Reading the interface between a nanobody and toxin HicA

The target is the toxin HicA from Candidatus Daviesbacteria, and the sequence shown may represent one domain of it.

Target sequence: MASFRPKEIISVLEKFGFIRKRQSGSHVIMYHPNTKITISVPIHTKDIKRGLVMGIIKQAHSTEEEFLKLK

The binder is a nanobody (VHH) of 123 residues.

Starting binder sequence: QVKLEESGGGSVQAGGSLRLSCAASGHIDIILAMGWFRQVPGKEREGVARIYRTSRSTWYADSVRDRFTISQDNAKNTVYLQMNSLKLEDTAIYYCTLAVYSRSSGKRAYDVWGQGTQVTVSS

Predicted structure:
Amino acid sequence: MASFRPKEIISVLEKFGFIRKRQSGSHVIMYHPNTKITISVPIHTKDIKRGLVMGIIKQAHSTEEEFLKLK
Amino acid sequence: QVKLEESGGGSVQAGGSLRLSCAASGHIDIILAMGWFRQVPGKEREGVARIYRTSRSTWYADSVRDRFTISQDNAKNTVYLQMNSLKLEDTAIYYCTLAVYSRSSGKRAYDVWGQGTQVTVSS
């Protein structure tokens, strides 16, 4: 199973219409202006742990396959 | 370009039902989600419902949860909003929306909006 780096997660979220609202130390806060969904993405790690990646994918109303295609 | 054609609006008594439809046509790269917003004149637009193309996940505003149902026909690029148990406060202009990602135009999805259809709920 492929791993995800923080900037890859942020890039896919941007393709979904999220914008970078702010950076809070160790995290970037991603915000979707139409749905008001917020997603926190850690940035001080090489690879995001799989449990956290799957949680982000769920918060984004997506699938792992969709994230991999847009990576 | 992508065009959205909305239908199904109109007037209904409180407690009644309406079904909105919205068909997307034209050259469409990647559809990420389809949905509905509504706006009462003088107020900000608010999201009503959204369905995500691949995951089929749905989202609903709290004010319409359990009364409205969003669905899609992917073969026809059409989204539907079944509105049951309508209330006076559901009166608004309803806008169909489509979130599209184009690999050639940039890094961020953009929204396509319909012209809106009036829904009027009376007592």
């Amino acid at each position: 199973m492929a791993s995800f780096r923080p900037k890859e997660i942020i890039s896919v979220l941007e393709k979904f219409g999220f914008i970078r609202k702010r950076q809070s130390g160790s995290h970037v806060i991603m915000y979707h202006p139409n749905t008001k969904i917020t997603i926190s993405v850690p940035i001080h790690t090489k690879d995001i742990k799989r449990g956290l990646v799957m949680g982000i994918i769920k918060q984004a109303h997506s699938t792992e396959e969709e994230f991999l295609k847009l990576k | 370009q992508v065009k959205l054609e909305e239908s199904g609006g109109g007037s209904v008594q409180a407690g009644g039902s309406l079904r909105l439809s919205c068909a997307a046509s034209g050259h469409i790269d990647i559809i990420l989600a389809m949905g509905w917003f509504r706006q009462v004149p003088g107020k900000e637009r608010e999201g009503v419902a959204r369905i995500y193309r691949t995951s089929r996940s749905t989202w609903y505003a709290d004010s319409v949860r359990d009364r409205f149902t969003i669905s899609q026909d992917n073969a026809k690029n059409t989204v539907y909003l079944q509105m049951n148990s309508l209330k006076l406060e559901d009166t608004a202009i309803y806008y169909c929306t489509l979130a599209v990602y184009s690999r050639s135009s940039g890094k961020r999805a953009y929204d396509v909006w319909g012209q809106g259809t009036q829904v009027t709920v009376s007592s």

The site on the target combines helical residues (E14, K15, F16, A60, E66, L70), strand residues (I19, H32, I37) and loop residues (G17, F18, N34, T35, H61, S62, T63). The nanobody faces it mainly with its variable loops, CDR1, CDR2 and CDR3. Numbering runs sequentially along each chain and follows no antibody scheme.

Every structure and outcome here is computed, and none is measured. Each variant is made from, and compared with, the reference: the best design up to that point, initially the starting binder. Mutations always refer to binder residues.

1. Problem: What consequence does Y101A have for predicted binding to the target? Solution: Binding is predicted to become much weaker. In the reference, Y101 of CDR3 rests against the target's K15 and L70, and with alanine there the complex cannot be modelled with confidence. An aromatic ring can cover both a leucine and the hydrocarbon stem of a lysine, whereas a methyl group probably leaves them exposed. The starting binder remains the reference.

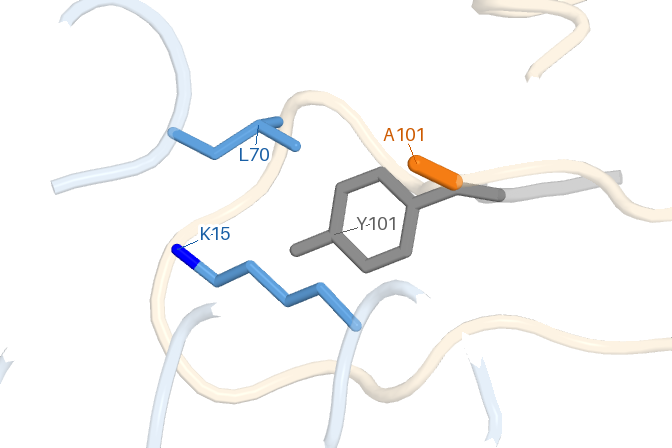
Y101A is shown with the target's K15 and L70, with the old side chain in gray, the new one in orange and target residues in blue, as in all the close-ups. Only one of the repeated predictions is pictured each time, with dashes for its possible hydrogen bonds; the text follows the consensus of the predictions, so the two can differ.

2. Problem: Is predicted binding enhanced by the Y101F variant? Solution: No, it is essentially unaltered. Phenylalanine lies against the target's K15 and L70 just as tyrosine does. The two side chains differ only by a hydroxyl, so the ring appears to do the useful work at this CDR3 position. With no clear gain, the reference keeps Y101.

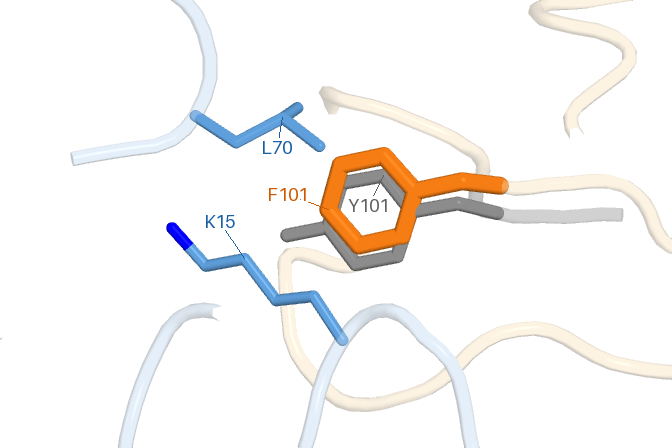
Y101F is shown with the target's K15 and L70.

3. Problem: What would you expect if S57R were applied to the binder? Solution: Expect much weaker binding, probably. S57 in CDR2 sits against the target's H61 and hydrogen-bonds to it, but the arginine variant has no reliable docked arrangement. A long, positively charged side chain may be hard to accommodate where a small polar one approaches the histidine so closely. The mutation is dropped.

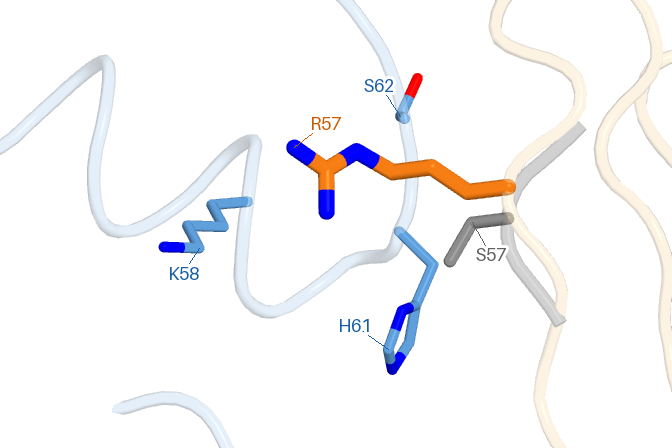
S57R is shown with the target's K58, H61 and S62.

4. Problem: Is Y52H good or bad news for the binder? Solution: It is bad news, with a large predicted loss of binding. Y52 in CDR2 leans on the target's H61, and with histidine in its place the binder's position becomes uncertain. Histidine is still aromatic, but its ring is smaller and more polar, and it may offer too little surface to this part of the target. Y52 stays in the reference.

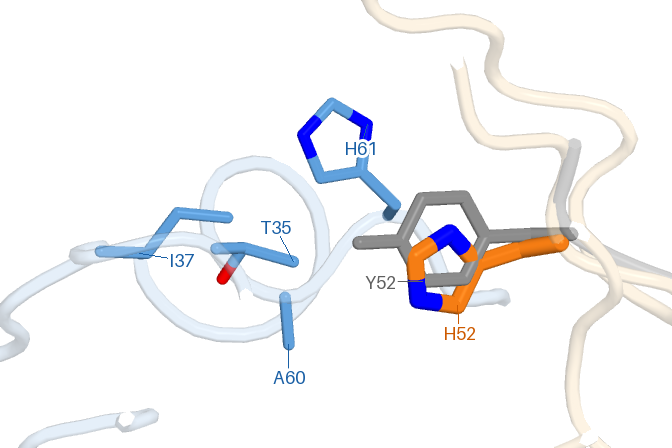
Y52H, laid onto the reference's pose, is shown with the target's T35, I37, A60 and H61.

5. Problem: Rate Y52Q as positive, negative or null for predicted affinity. Solution: Strongly negative, most likely. Glutamine replaces the CDR2 ring that meets the target's H61 with a flexible chain ending in an amide, and no dependable complex emerges. Taken with the histidine variant, this suggests that the ability to form hydrogen bonds does not make up for the loss of a broad aromatic face. The reference is unchanged.

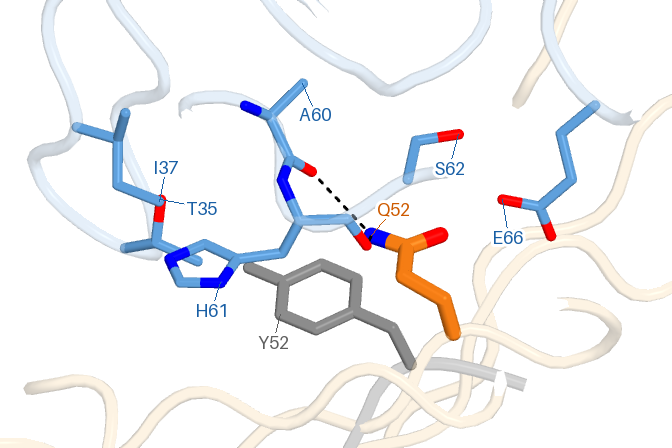
Y52Q is shown with the target's T35, I37, A60, H61, S62 and E66.

6. Problem: What happens to predicted affinity when K107H is introduced? Solution: Predicted affinity holds about steady. K107 in CDR3 only grazes the target's K15, and histidine makes similarly faint contact with E14 and K15. The position seems to lie at the rim of the interface, where this change of shape and charge matters little. The reference keeps K107.

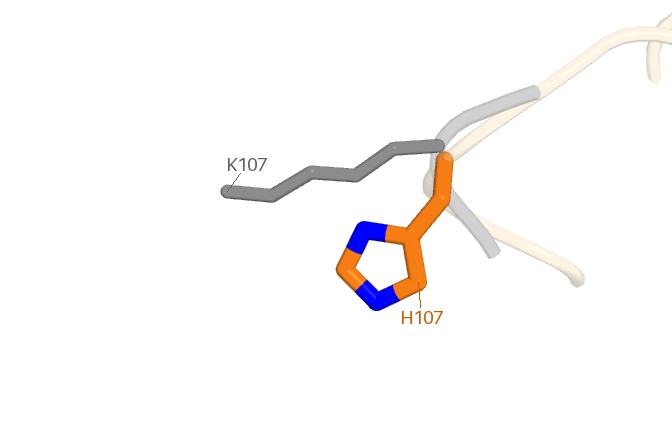
K107H is shown with no target residue close enough to be drawn.

7. Problem: What consequence does S55P have for binding to the target? Solution: Predicted binding becomes far weaker. S55 in CDR2 hydrogen-bonds to the backbone of the target's H61 and nestles against S62, while the proline variant cannot be placed reliably. Proline has neither a hydroxyl nor a backbone NH to donate a hydrogen bond, and its ring restricts the shape of the loop. Either effect could explain the loss. Serine is retained.

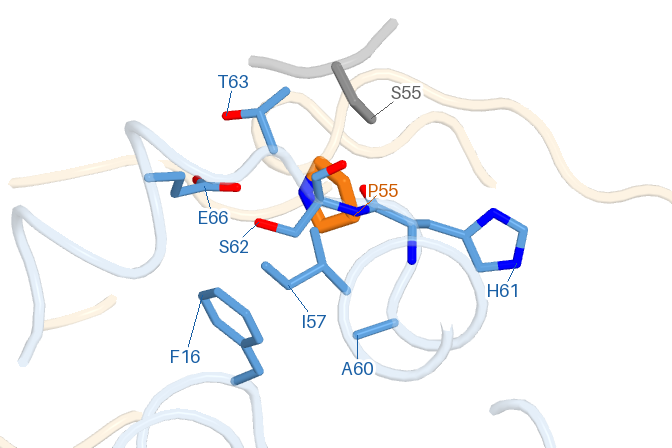
S55P, laid onto the reference's pose, is shown with the target's F16, I57, A60, H61, S62, T63 and E66.

8. Problem: Is predicted binding enhanced by the Y52W variant? Solution: Yes, it is enhanced. Tryptophan keeps the contact that tyrosine makes with the target's H61 and also reaches the target's I37. Its larger double ring plausibly lets CDR2 span the histidine and the nonpolar isoleucine together, which agrees with the poor showing of the smaller, more polar residues here. Y52W is carried forward, and this variant becomes the reference.

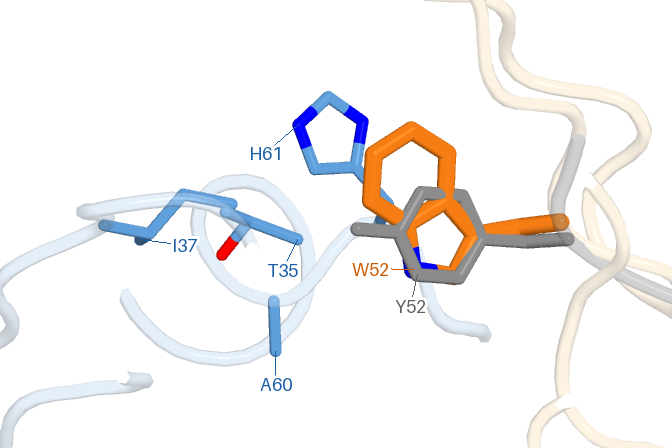
Y52W is shown with the target's T35, I37, A60 and H61.

9. Problem: What would you expect if R108L were applied to the binder? Solution: Expect a steep drop in predicted binding. In the current reference, R108 of CDR3 lies along the target's G17 and I19 and hydrogen-bonds to the backbone of F18. The leucine variant yields no trustworthy model of the complex. Leucine offers nonpolar surface but lacks arginine's reach and its hydrogen-bonding tip, so hydrophobicity alone seems insufficient. R108 is kept.

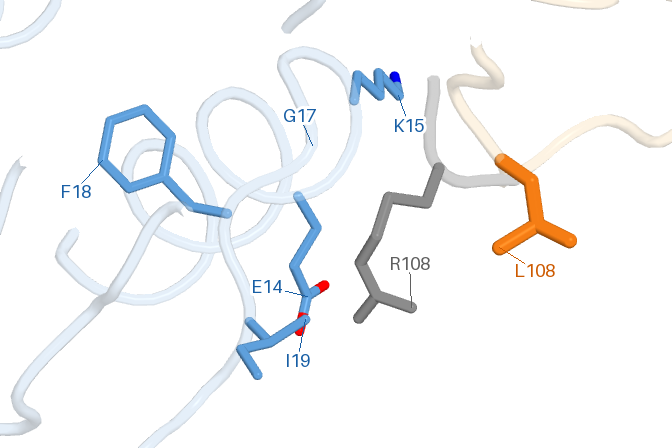
R108L is shown with the target's E14, K15, G17, F18 and I19.

10. Problem: Is S57L good or bad news for the binder? Solution: It is bad news, as binding is predicted to weaken greatly. The hydrogen bond and close fit between S57 of CDR2 and the target's H61 give way to an uncertain docking. Leucine is uncharged, so positive charge is not needed to upset this position. Like arginine, it is much bulkier than serine, and its side chain also cannot form a hydrogen bond. The reference retains S57.

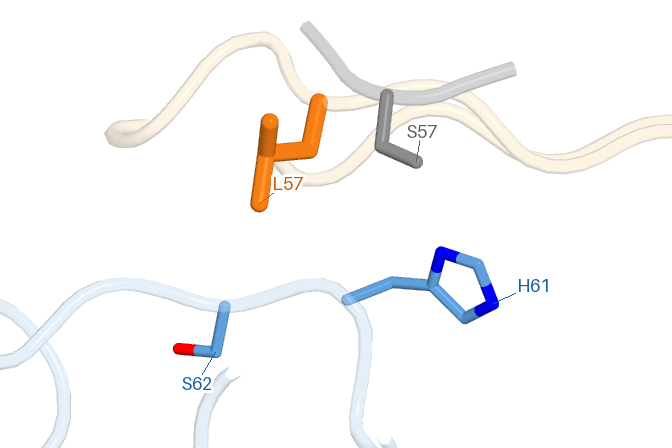
S57L is shown with the target's H61 and S62.

11. Problem: Rate W52F as positive, negative or null for predicted affinity. Solution: Negative, most likely, and by a wide margin. Phenylalanine still touches the target's H61 but no longer reaches the target's I37. Elsewhere, the binder's W59 gains a contact with the target's T35, which does not rescue the variant. A nonpolar aromatic ring is apparently not enough at this CDR2 position, and the extent of tryptophan seems to matter. W52 stays.

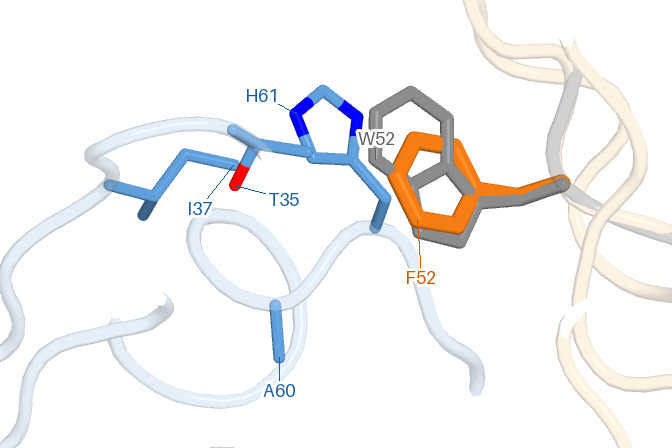
W52F is shown with the target's T35, I37, A60 and H61.

12. Problem: What happens to predicted affinity when A109F is introduced? Solution: Predicted affinity falls sharply. A109 in CDR3 forms a backbone-to-backbone hydrogen bond with the target's K15 and tucks against F16. Phenylalanine touches both residues, but that hydrogen bond disappears, and the binder's neighbouring R108 loses its hold on the target's G17, F18 and I19. The bulky ring probably pushes this stretch of the loop out of place, costing more than its own contacts return. The mutation is not kept.

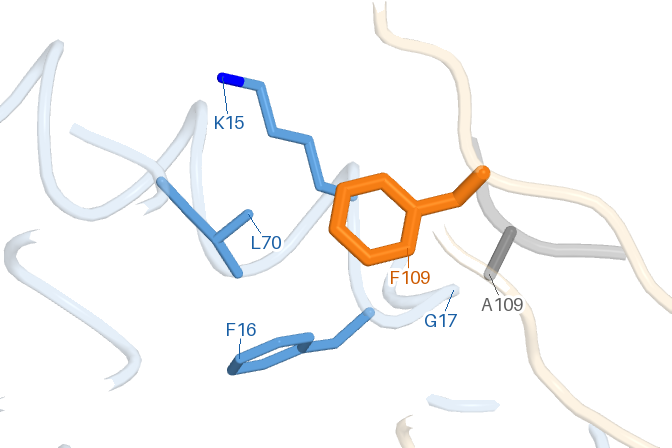
A109F is shown with the target's K15, F16, G17 and L70.

13. Problem: What consequence does R108D have for binding to the target? Solution: Modelled binding becomes much weaker. The contacts of R108 with the target's G17, I19 and F18 backbone are replaced by a complex too uncertain to interpret. Aspartate is short and negatively charged, which may be unwelcome near the target's E14. Since neutral leucine also fares badly, the likelier shared cause is that CDR3 loses a long, positive, hydrogen-bond-donating side chain. The reference stands.

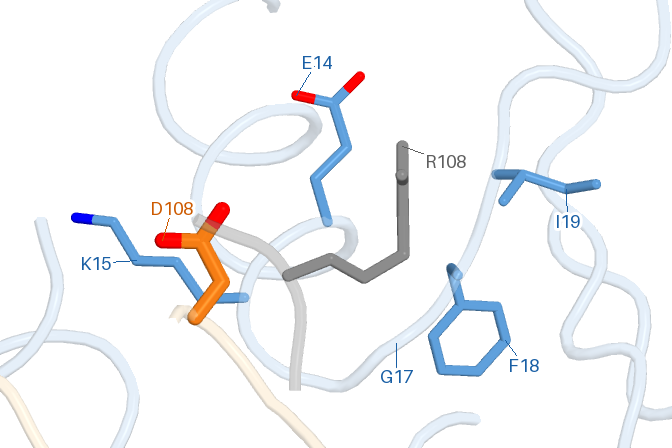
R108D is shown with the target's E14, K15, G17, F18 and I19.

14. Problem: Is predicted binding enhanced by the Y101H variant? Solution: No, it is greatly diminished. Y101 in CDR3 covers the target's K15 and L70, and with histidine no convincing placement is found. Phenylalanine is tolerated here while alanine and histidine are not, which points to a need for a sizeable, mostly nonpolar ring. Tyrosine remains in the reference.

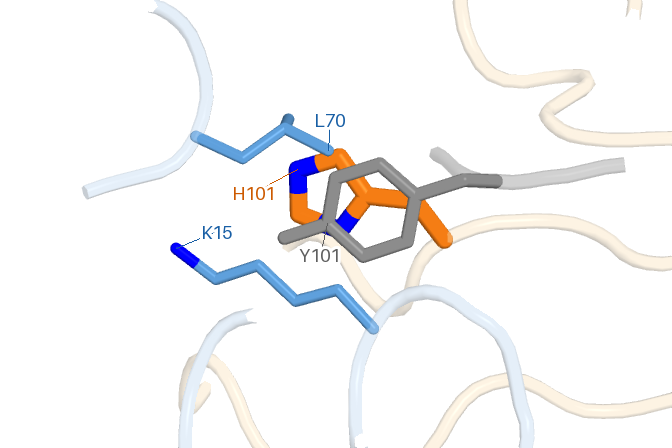
Y101H is shown with the target's K15 and L70.

15. Problem: What would you expect if D111S were applied to the binder? Solution: Expect far weaker binding, likely. D111 in CDR3 hydrogen-bonds to the target's N34, and the serine variant does not settle into a credible complex. A carboxylate is a good acceptor for the amide of asparagine, and the shorter, neutral serine may be unable to stand in for it. Aspartate might also help shape the loop, a role this variant cannot distinguish from the direct contact. D111 is retained.

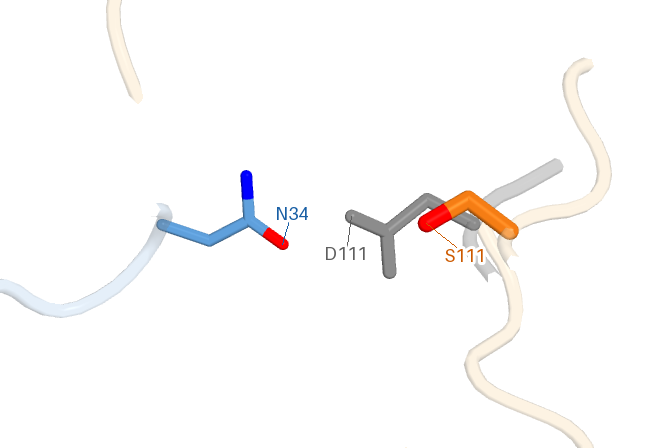
D111S is shown with the target's N34.

16. Problem: Is A109R good or bad news for the binder? Solution: It is bad news, since predicted binding declines steeply. A109 lets the CDR3 backbone bond to that of the target's K15 while fitting against F16, but with arginine the docking is unreliable. Arginine and phenylalanine differ greatly in chemistry and are both large, so limited room is the simplest inference. The reference keeps alanine.

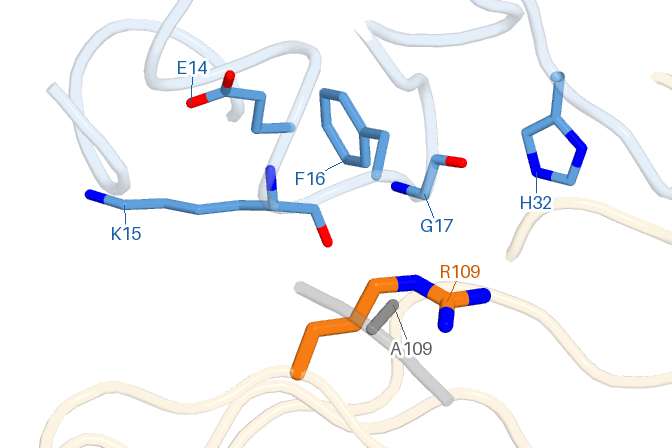
A109R is shown with the target's E14, K15, F16, G17 and H32.

17. Problem: Rate L32F as positive, negative or null for predicted affinity. Solution: Positive, most likely. The binder's L32 in CDR1 meets only the target's F16, whereas phenylalanine extends to K15 and L70 as well. The wider ring probably covers this largely nonpolar helical patch more fully. The variant comes out ahead even though the binder's Y101 loses contact with the target's L70 and S57 loses its hydrogen bond to the target's H61. L32F joins Y52W in the new reference.

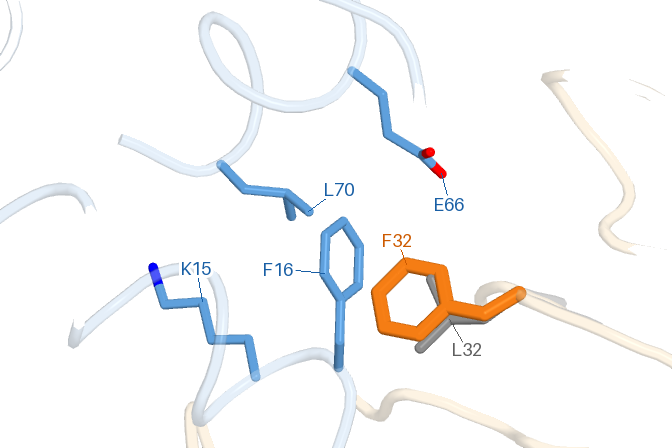
L32F is shown with the target's K15, F16, E66 and L70.

18. Problem: What happens to predicted affinity when S57Q is introduced? Solution: Predicted affinity falls. In this reference, S57 of CDR2 touches the target's H61 without a hydrogen bond. Glutamine keeps the contact and restores such a bond, but the binder's W52 loses contact with the target's I37. The longer side chain may shift CDR2, so that the new bond comes at the expense of useful packing. The loss is milder than with arginine or leucine, though those are compared with earlier references, and all suggest that a small residue fits best. S57 stays.

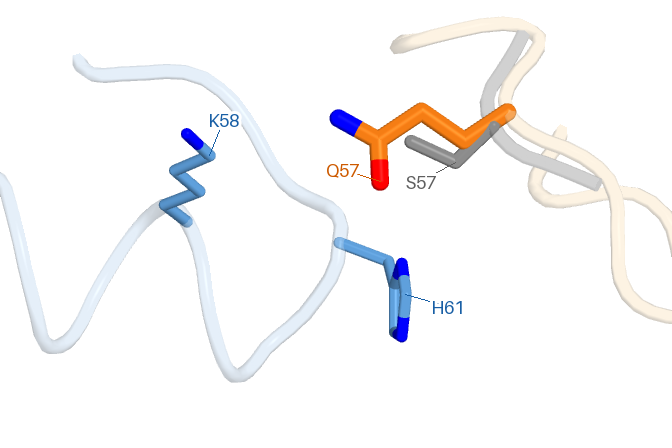
S57Q is shown with the target's K58 and H61.

19. Problem: What consequence does F32P have for binding to the target? Solution: Binding is predicted to become far weaker. The binder's F32 spreads over the target's K15, F16 and L70, and the proline variant has no well-defined position on the target. Proline offers much less surface than phenylalanine or leucine, and it may also distort the CDR1 backbone. The mutation is discarded.

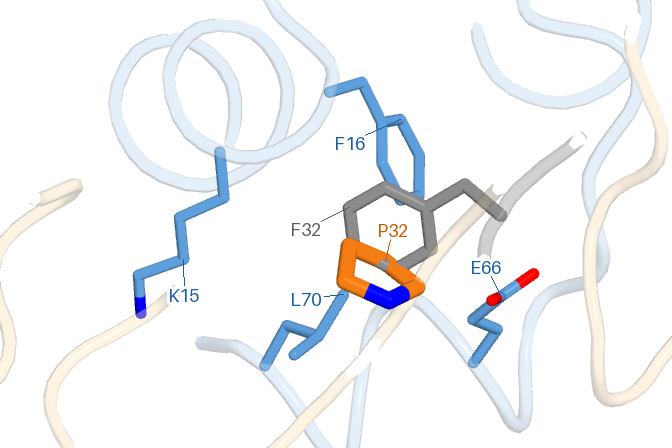
F32P is shown with the target's K15, F16, E66 and L70.

The best design overall is variant 17, which carries L32F/Y52W. It is predicted to bind far better than the starting binder, although its modelled interface is only moderately confident.

Final binder sequence: QVKLEESGGGSVQAGGSLRLSCAASGHIDIIFAMGWFRQVPGKEREGVARIWRTSRSTWYADSVRDRFTISQDNAKNTVYLQMNSLKLEDTAIYYCTLAVYSRSSGKRAYDVWGQGTQVTVSS

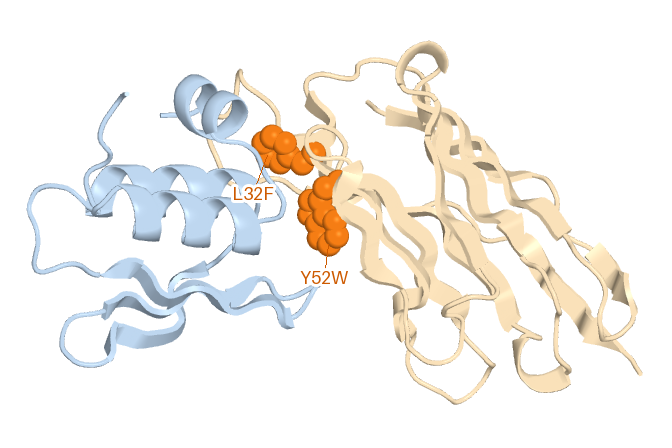
The whole final complex is shown with the target in pale blue, the binder in pale orange and the side chains that differ from the start as orange spheres.

For this target, the predictions favor large aromatic side chains on two patches. At binder position 52, tryptophan spans the target's I37 and H61 and does better than tyrosine, phenylalanine, histidine or glutamine. At position 32, phenylalanine covers the target's K15, F16 and L70. Beside it, position 101 favors tyrosine against the target's K15, with phenylalanine about equal when tried in the starting binder.

Around these rings, the predictions favor small residues where the chains come close: serine at 55 and 57 by the target's H61, and alanine at 109 by its K15 and F16. They also favor keeping R108 for the target's F18 backbone and D111 for its N34. The binder's R50 touches the target's T35 and T54 hydrogen-bonds to the target's E66, but neither is varied, and position 107 seems peripheral.

The changes to avoid, according to the predictions, are smaller or more polar replacements for the aromatic anchors, added bulk at 57 or 109, proline at 32 or 55, and shorter side chains at 108 or 111. An extra contact with this target is worth having only if it outweighs whatever it displaces.